The target is lysine demethylase 2B from Euteleostomi, a chromatin-modifying enzyme, and the sequence used here may represent a single domain.

Target sequence: MRVCKTWNRWCCDKRLWTKIDLNHCKSITPLMLSGIIRRQPITLDLSWTNISKKQLSWLINRLPGLRDLLLSGCSWIAVSALCSSSCPLLRTLDVQWVEGLKDAQMRDLLSPPTDNRPGQIDNRSKLRNIVELRLAGLDITDASLRLIIRHMPLLSKLHLSYCNHVTDQSINLLTAVGTTTRDSLTEINLSGEDCNKVTDQCLSFFKRCGNICQIDLRYCKQVTKEGCEQFIAEMSVSVQFGQVEEKLLQKLS

Starting minibinder, 66 residues: DDDVTVDITTRGGKTLYRYRVRNANGNIVTLWLLRTDDDADNDDGLPPEDRLHRRPYRLKKRLRRR

Predicted structure:
């Protein structure tokens, strides 16, 4: 494996290893595991690998500074290592295409851990610092969105492509009065050929978001060109307000 | 004056719309929509920026098994 051969040369300089990319690596060896902990990366990509729960548990327990963890295509059993009180305070989590990760597994992942030290109970999720969450291709429903909103107050970027059971209600929940995601959400991806439960109604909910920047509705068959045009026209208030405000100032002068 | 920009690309019977608008807070909001001449078309005609989001591994595996 080409990555494994260059690995030995990279182990000597920690300042060069803020990101470790093992995407599609066929075998995670003990040498690679020890190399990872020596380098103390900020970003670790283990997507499409056969990493086990035991291996991942071993790593996260020794990587307290890890902030970005990419596990796309890994097994749910492996991902469940993150249910531990030893899970670092991640900023970015990618669990796209993790087979078997459904609403029940999301609840386990987001719930406060049960293996805390005696006398040091923390009622908060270990994933509470997540800013970017990638969930493409999961068999989750709007129920998981309720959990995400409850446990991830800093969420800004949410990727839900090909989540067939997500509806406009998820956007209603994300943008409801009193939620932090109403203000923190900047990017959402809802694209997908089978995402037919998202309609023009989601656009009315997105108007609630003052900081939204990116909305991807590609392949959403129930979202119309006319609905998008209306949304864009309603968002374009600066020219109309400027003209009215300027005329009012002239009259008051 | 130009609060709104619409970029339109048509390939293979599919039309990509990229709407961009400056909102009241001064932020640029970008909205992506893809429309087809017929809903039966499967060729999206777009170069992927992120291949994990456009043509999922799940879809490729199903096609190879048929």
């Amino acid at each position: 494996m080409r990555v494994c051969k260059t690995w030995n040369r990279w182990c000597c300089d920690k300042r060069l290893w803020t990101k470790i990319d093992l995407n599609h690596c066929k075998s995670i060896t003990p040498l690679m595991l020890s190399g990872i902990i020596r380098r103390q990366p900020i970003t670790l990509d283990l997507s499409w690998t056969n990493i086990s729960k035991k291996q991942l548990s071993w790593l996260i327990n020794r990587l307290p500074g890890l902030r970005d963890l990419l596990l796309s295509g890994c097994s749910w059993i492996a991902v469940s290592a993150l249910c531990s009180s030893s899970c670092p305070l991640l900023r970015t989590l990618d669990v796209q295409w993790v087979e078997g990760l459904k609403d029940a597994q999301m609840r386990d992942l987001l719930s406060p851990p049960t293996d805390n030290r005696p006398g040091q109970i923390d009622n908060r999720s270990k994933l509470r610092n997540i800013v970017e969450l990638r969930l493409a291709g999961l068999d989750i429903t709007d129920a998981s969105l309720r959990l995400i909103i409850r446990h991830m107050p800093l969420l800004s970027k949410l990727h839900l492509s090909y989540c067939n059971h997500v509806t406009d209600q998820s956007i209603n929940l994300l943008t409801a009065v009193g939620t932090t995601t109403r203000d923190s959400l900047t990017e959402i991806n809802l694209s997908g050929e089978d995402c037919n439960k998202v309609t023009d109604q989601c656009l009315s909910f997105f108007k609630r978001c003052g900081n939204i920047c990116q909305i991807d509705l590609r392949y959403c068959k129930q979202v119309t060109k006319e609905g998008c045009e209306q949304f864009i026209a309603e968002m374009s208030v600066s020219v109309q307000f400027g003209q009215v405000e300027e005329k009012l100032l002239q009259k008051l002068s | 004056d130009d609060d709104v920009t619409v970029d339109i690309t048509t390939r293979g019977g599919k039309t990509l719309y990229r709407y961009r608008v400056r909102n009241a807070n001064g932020n640029i909001v970008t909205l992506w929509l893809l429309r087809t001449d017929d809903d039966a078309d499967n060729d999206d005609g777009l170069p992927p920026e992120d291949r994990l989001h456009r043509r999922p591994y799940r879809l490729k595996k199903r096609l190879r098994r048929r």

The site comprises a short target strand (Q214 to D216), a neighbouring helical surface that includes C228, F231, I232 and M235, and loops bearing W97, Y162, E193, R218 and Y219. All structures and outcomes described here are computed from predicted models of the interface, not measured. Each candidate makes one or more replacements in the baseline, the best binder so far, which is initially the starting design.

## Candidate 1: D1S and Y57F

Binder loop residue D1 grazes target V239, while Y57, in the binder's helix, has no consistent partner. Replacing both leaves predicted stability about the same. The binder shifts, S1 grazes target S238, and F57 remains unengaged. Neither position appears to contribute much in this pose.

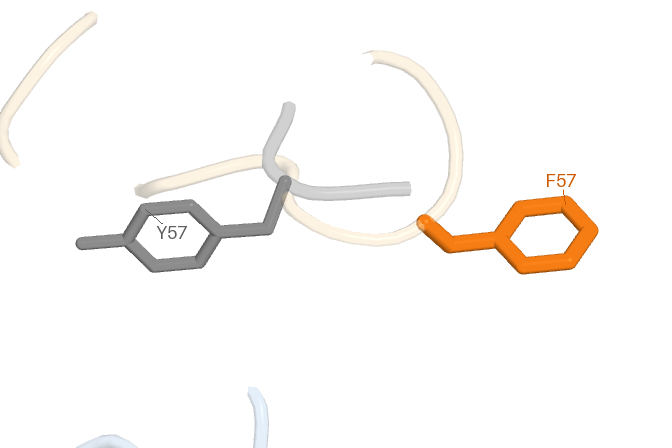
Y57F, with the old binder laid onto the new pose, the old side chain gray and the new one orange; target residues, blue in close-ups, are too distant to be drawn here. Here and below, any dashes link polar atoms that lie close in one sampled model; some don't hold up in repeat predictions, and the text doesn't count them.

## Candidate 2: D3L and W32F

Binder loop residue D3 hydrogen-bonds to target S236 and S238. W32, in the binder's third strand, pairs through its backbone with target I215 and L217 and rests against D216 and R218. The replacements are predicted to destabilize the complex. In a shifted pose, L3 trades the hydrogen bonds for contact with target Q240, while F32 keeps the tryptophan's contacts and adds target Q214. Either the lost polar bonds or the smaller ring could be responsible.

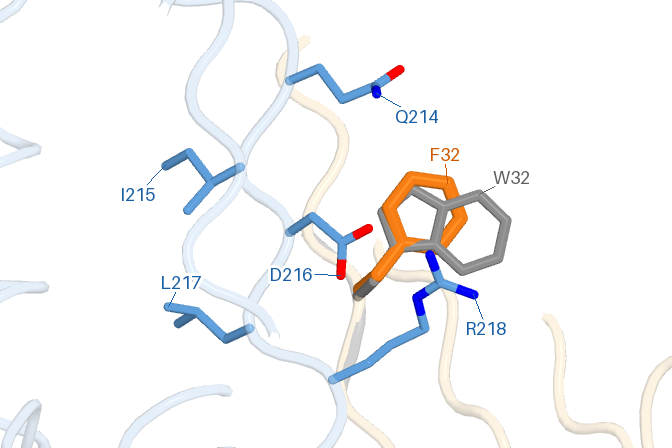
W32F beside target residues Q214 to R218.

## Candidate 3: N27R

N27, early in the binder's third strand, lightly contacts target G210 and N211. Arginine is predicted to make little difference to stability. The pose shifts and R27 lies against target N211, forming a hydrogen bond whose benefit may be offset by the cost of ordering a flexible side chain.

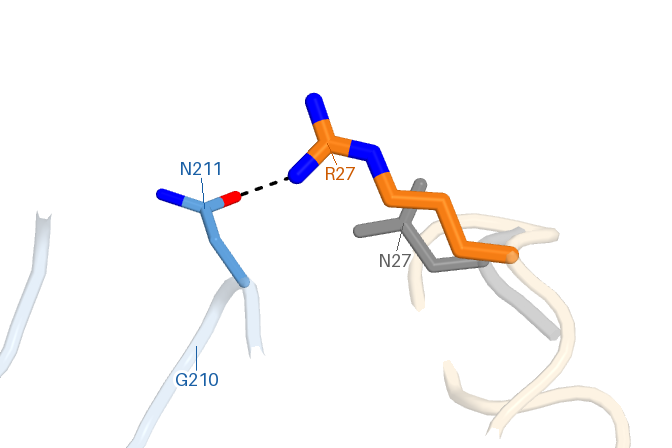
N27R with target G210 and N211.

## Candidate 4: R35E and D44E

In the binder, third-strand R35 hydrogen-bonds to the backbone of target V223, and loop residue D44 brushes target Y219. The predicted effect of this pair is neutral. E35 only grazes target K225 and E44 has no lasting contact, while binder L52 now meets target Y219. The arginine's hydrogen bond may be dispensable, or its loss compensated.

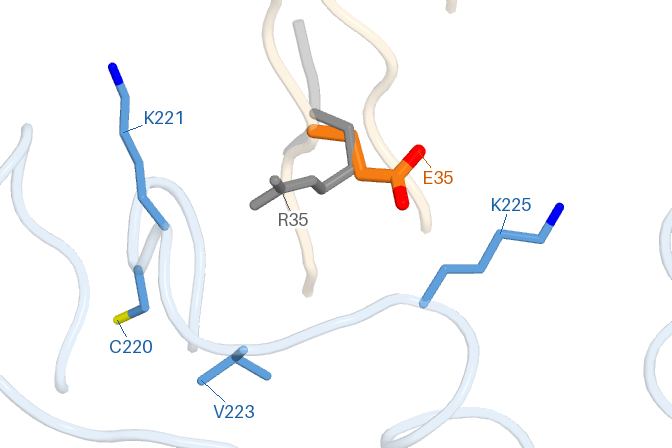
R35E with target C220, K221, V223 and K225.

## Candidate 5: D1N and D3N

Two acids at the binder's amino terminus become amides: D1, which grazes target V239, and D3, which bonds to target S236 and S238. The complex is predicted to be about as stable as before. Binder N1 is unengaged and N3 only skims target S236 and V239, suggesting that the bonds to the serines add little.

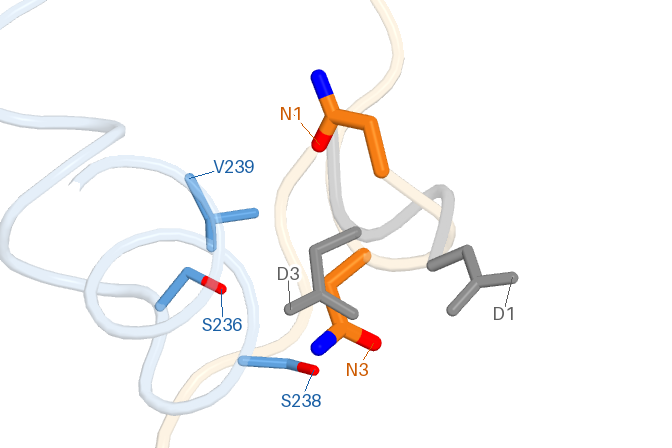
D3N and D1N with target S236, S238 and V239.

## Candidate 6: D3N and P56W

Binder D3, the partner of target S236 and S238, is replaced along with P56, a helix residue lying against target W97. This combination is predicted to stabilize the complex and becomes the baseline. N3 makes only marginal contacts, but W56 reaches both W48 and W97 of the target. As the pose shifts, binder L46 meets target Y219, binder H53 meets target W97, and binder R54 forms a salt bridge with target E193. Broader nonpolar contact and removal of a helix proline are plausible reasons, given the neutral result of candidate 5, although P56W is not tested alone.

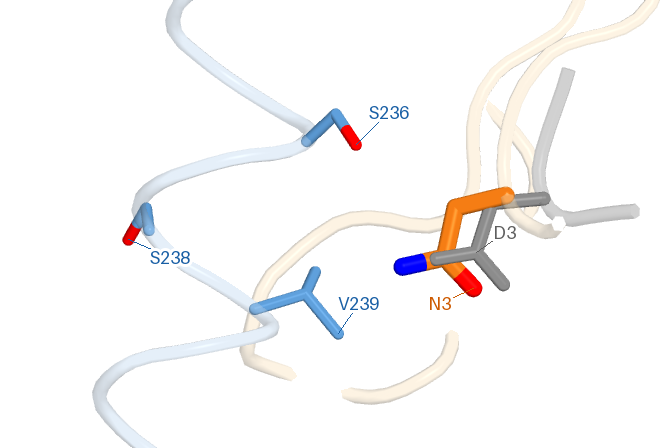
D3N with target S236, S238 and V239.

## Candidate 7: V21A and L31Q

V21, in the binder's second strand, contacts target I232, M235 and S236. L31, in its third, sits among target L203, I215, L217, C228 and F231. Together the replacements are predicted to destabilize the complex severely. No reliable pose emerges, so new contacts cannot be assigned. Shrinking one nonpolar side chain and placing an amide in a hydrophobic pocket could both be costly.

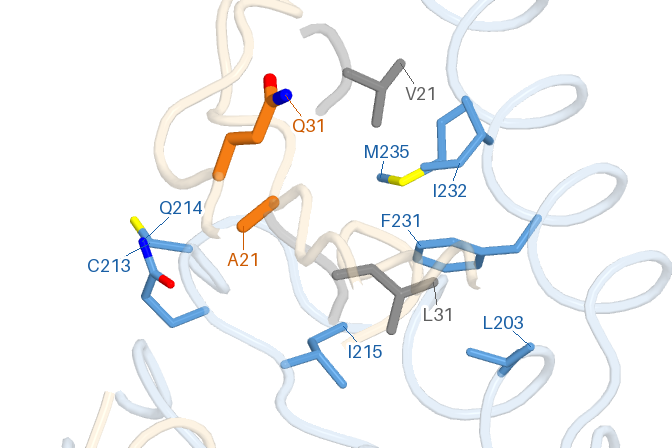
L31Q and V21A laid onto the earlier design's pose, with target residues including L203, I215, F231, I232 and M235.

## Candidate 8: N25Q

From a binder loop, N25 hydrogen-bonds to the backbone of target G210. Lengthening it to glutamine has no appreciable effect on predicted stability. Q25 rests against the same glycine without the bond, which therefore seems unnecessary.

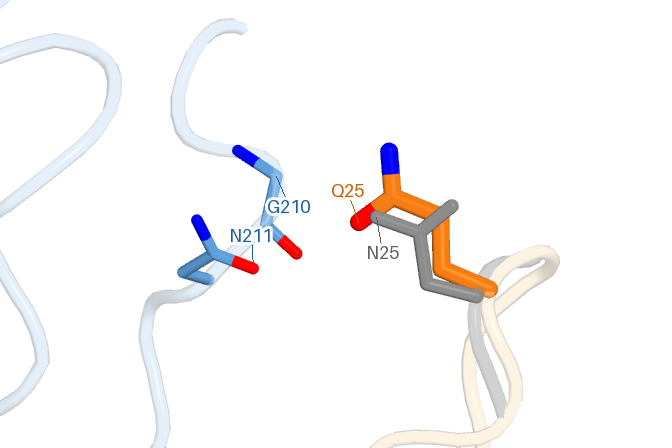
N25Q with target G210 and N211.

## Candidate 9: L31M, L33F and R54F

Binder L31 occupies the hydrophobic pocket, its strand neighbour L33 contacts target V223, K225 and C228, and binder helix residue R54 pairs with target E193. A large destabilization of the complex is predicted. M31 exchanges target L203 for I232, F33 adds target T224, and F54 loses the salt bridge, only brushing target Y162 and E193. The reshaped strand residues may fit poorly despite remaining hydrophobic, or the lost charge may matter; the effects cannot be separated.

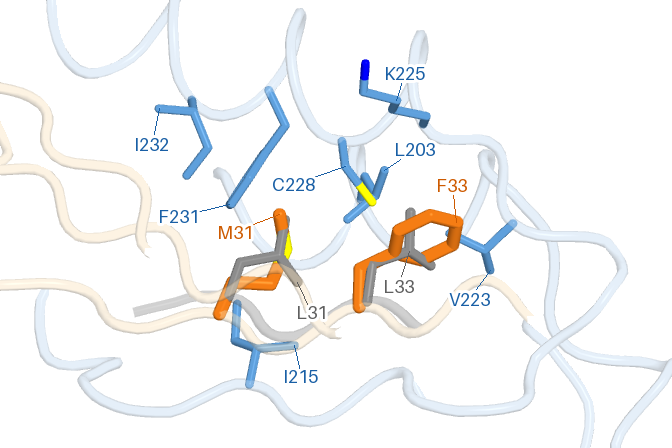
L31M and L33F with target L203, I215, V223, K225, C228, F231 and I232.

## Candidate 10: V4L and P47M

V4, in the binder's first strand, lies against target I232, and binder loop residue P47 grazes target R218. These replacements are predicted to destabilize the complex strongly. L4 keeps the same partner and M47 settles against R218. Target Y219 loses binder L46 but gains a hydrogen bond from binder R54. The contacts do not explain so large an effect, though proline may help hold the loop's shape.

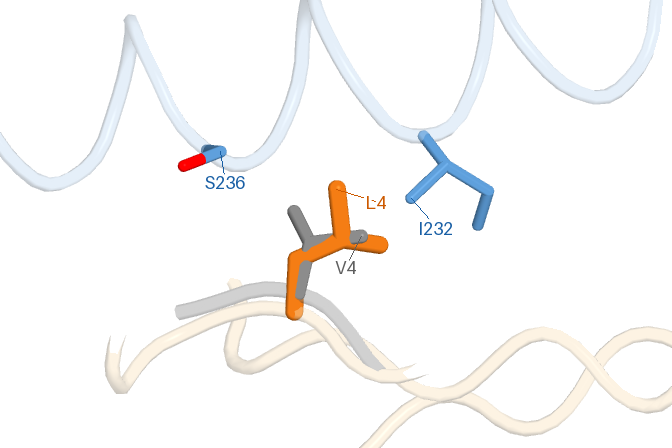
V4L with target I232 and S236.

## Candidate 11: L34F, D50Y and Y57V

Binder L34, in the third strand, contacts target R218 and Y219, and D50, in the binder's helix, forms a salt bridge with that arginine. In this baseline, binder Y57 nestles among target W97, Y162, E193 and D194 and hydrogen-bonds to N164 and D194. Replacing all three is predicted to destabilize the complex greatly. The model gives no dependable pose. Loss of the charge pair, loss of the tyrosine's ring and hydroxyl, and crowding at binder position 34 are all possible causes.

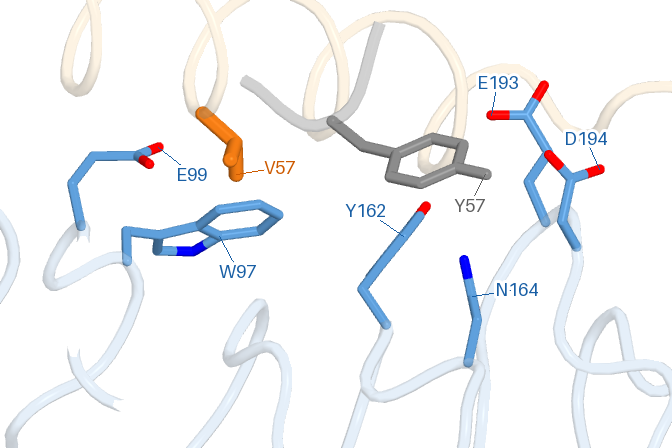
Y57V laid onto the earlier design's pose, with target W97, E99, Y162, N164, E193 and D194.

## Candidate 12: I28F

I28, in the binder's third strand, has only glancing contact with target I212 and C213. With phenylalanine, predicted stability is essentially unchanged. F28 is just as peripheral, so its larger ring probably finds no additional surface to cover.

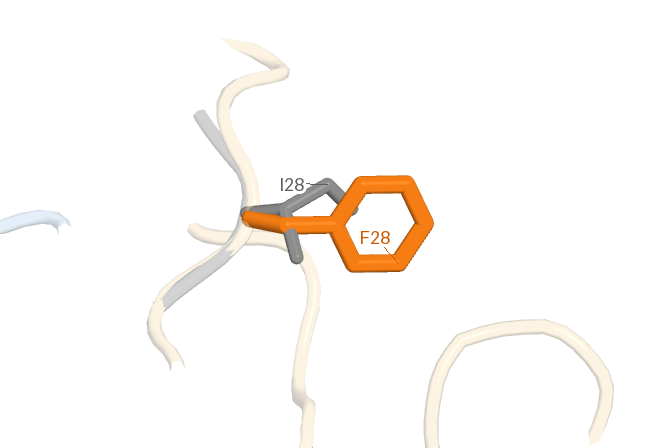
I28F, with no target residue near enough to be drawn.

## Candidate 13: T5S, N27R and W56L

In the binder, first-strand T5 has no regular target partner, N27 now hydrogen-bonds to the backbone of target G210, and W56 contacts target W48 and W97. The three replacements are predicted to stabilize the complex, and all enter the baseline. S5 stays unengaged, R27 bonds to target N211 and lies along it and C213, and L56 retains both target tryptophans. Binder position 56 thus seems not to need an aromatic ring. N27R alone is neutral in the starting design, and the source of this gain remains unresolved.

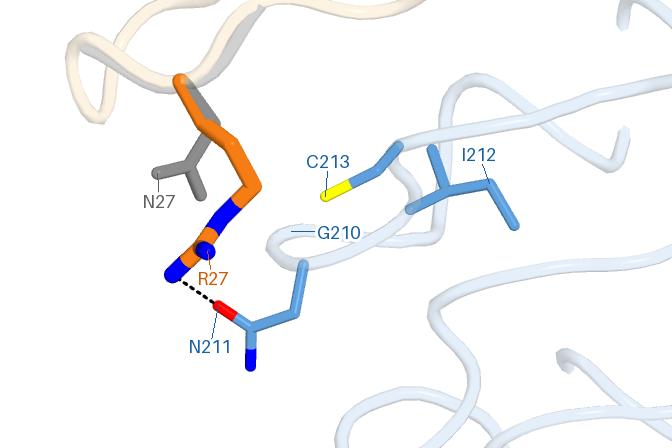
N27R with target G210, N211, I212 and C213.

## Candidate 14: L34P, R35P and K60R

Binder L34 rests on target R218 and Y219, and binder R35 bonds to the backbone of target V223. In the binder's helix, K60 bonds to the backbone of target G137 and pairs with D139. The complex is predicted to be greatly destabilized. The strand positions swap partners, P34 meeting V223 and P35 meeting R218 and Y219. R60 keeps the backbone bond and touches target W97 but loses the salt bridge. Proline restricts the backbone and lacks an amide hydrogen, so strand distortion is a plausible cause, consistent with binder L16 and Y17 also losing their contacts.

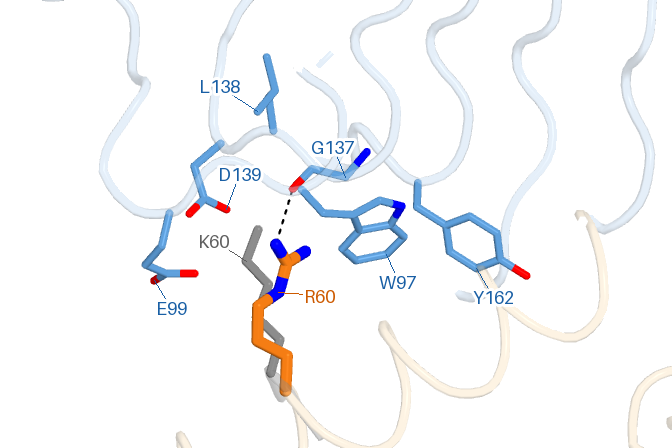
K60R with target W97, E99, G137, L138, D139 and Y162.

## Candidate 15: G12A

G12 lies in a binder loop and makes no persistent contact with the target. Alanine is predicted to stabilize the complex and is carried into the baseline. A12 is equally unengaged, and the salt bridge between binder R54 and target E193 disappears, so the contacts do not account for the gain. Alanine may act indirectly by limiting loop flexibility.

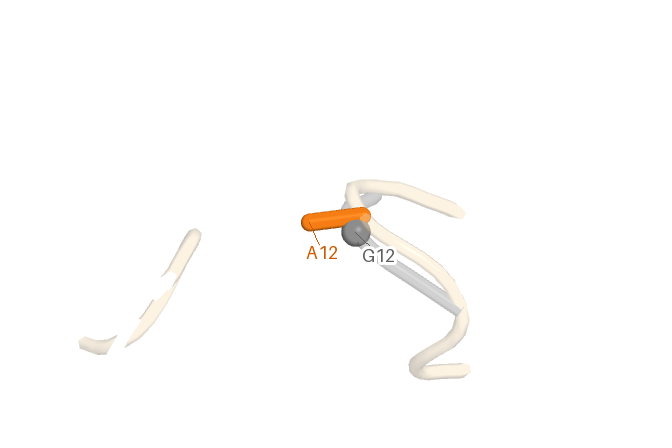
G12A, with no target residue within drawing distance.

## Candidate 16: N25R

Binder N25, still bonded to the backbone of target G210, becomes arginine. This is predicted neither to stabilize nor to destabilize the complex appreciably. R25 leans on G210 and hydrogen-bonds to target N211. Together with N25Q, the result suggests that this loop position accepts various polar side chains.

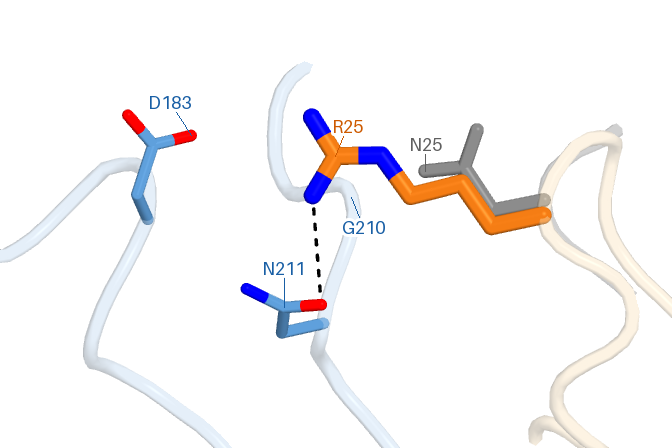
N25R with target D183, G210 and N211.

## Candidate 17: D50A and R64L

In the binder's helix, D50 forms a salt bridge with target R218 and both touches and hydrogen-bonds to Y219, while R64 forms salt bridges with target E99 and D139. Removing both charges is predicted to destabilize the complex sharply. Neither A50 nor L64 holds a target contact, the pose shifts, and binder L46 leaves target Y219. One or both charged residues probably anchor the helix.

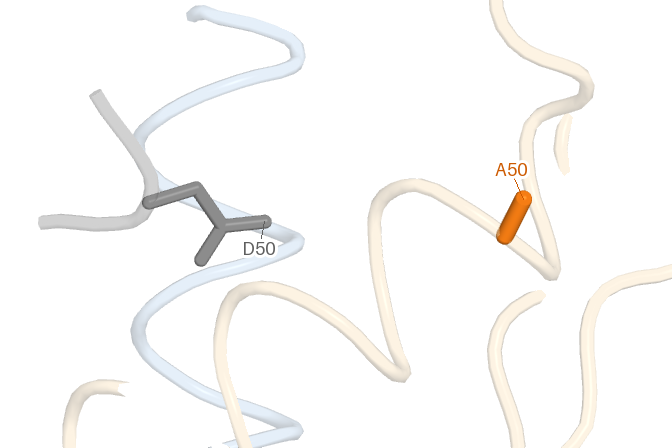
D50A, with the old binder laid onto the new pose and no target residue close enough to be drawn.

## Candidate 18: D50T and Y57K

Binder D50 engages target R218 and Y219, and binder Y57 lies against target W97, Y162, E193 and D194 while bonding to N164 and D194. The prediction for these replacements is a large destabilization of the complex. T50 and K57 both lack steady partners, and the binder moves, its D43 now pairing with target K225. Lysine gains no salt bridge despite the acids around the tyrosine's site, which suggests a need for shape and hydrogen bonding there, although the loss of D50 could also explain the result.

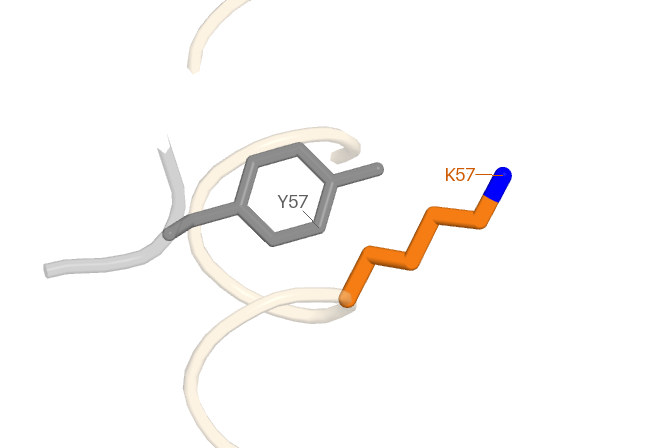
Y57K, with the old binder laid onto the new pose and no target residue near enough to appear.

## Final design and target preferences

The best design is candidate 15, which carries D3N, T5S, G12A, N27R and P56L. Relative to the start, these replacements together are predicted to stabilize the complex greatly, and the interface is modelled with confidence.

Final sequence: DDNVSVDITTRAGKTLYRYRVRNANGRIVTLWLLRTDDDADNDDGLPPEDRLHRRLYRLKKRLRRR

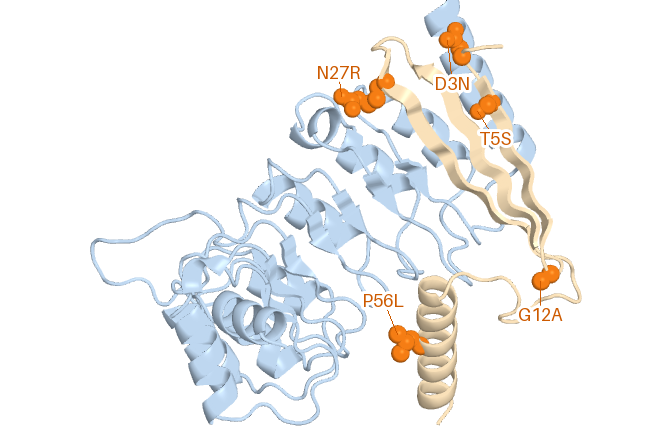
The whole final complex, with the target pale blue, the binder pale orange and side chains that differ from the start shown as orange spheres.

The predictions favor a binder that pairs with the target's strand and covers the nonpolar surface beside it. Binder T30 and W32 supply backbone hydrogen bonds to target C213, I215 and L217. Binder L31 fills the adjoining pocket, supported by the aliphatic side chains of V4, V21, V29, L33 and L34.

Across the target's loops, the predictions favor a binder helix with matched chemistry: an acid at position 50 for target R218 and Y219, leucine or tryptophan at 56 for target W48 and W97, tyrosine at 57 for the site around target Y162 and D194, and basic residues at 60 and 64 for the acidic patch of target E99 and D139. Binder positions 1, 25 and 28 tolerate the replacements tried, and alanine is favored over glycine at 12 despite making no steady contact.

The predictions disfavor candidates that make the aliphatic patch polar or reshape it, put prolines in the pairing strand, or strip the helix of its charge pairs and engaged tyrosine. Because these changes are tested in combinations, the evidence is firmer for preserving each group of contacts than for any single residue.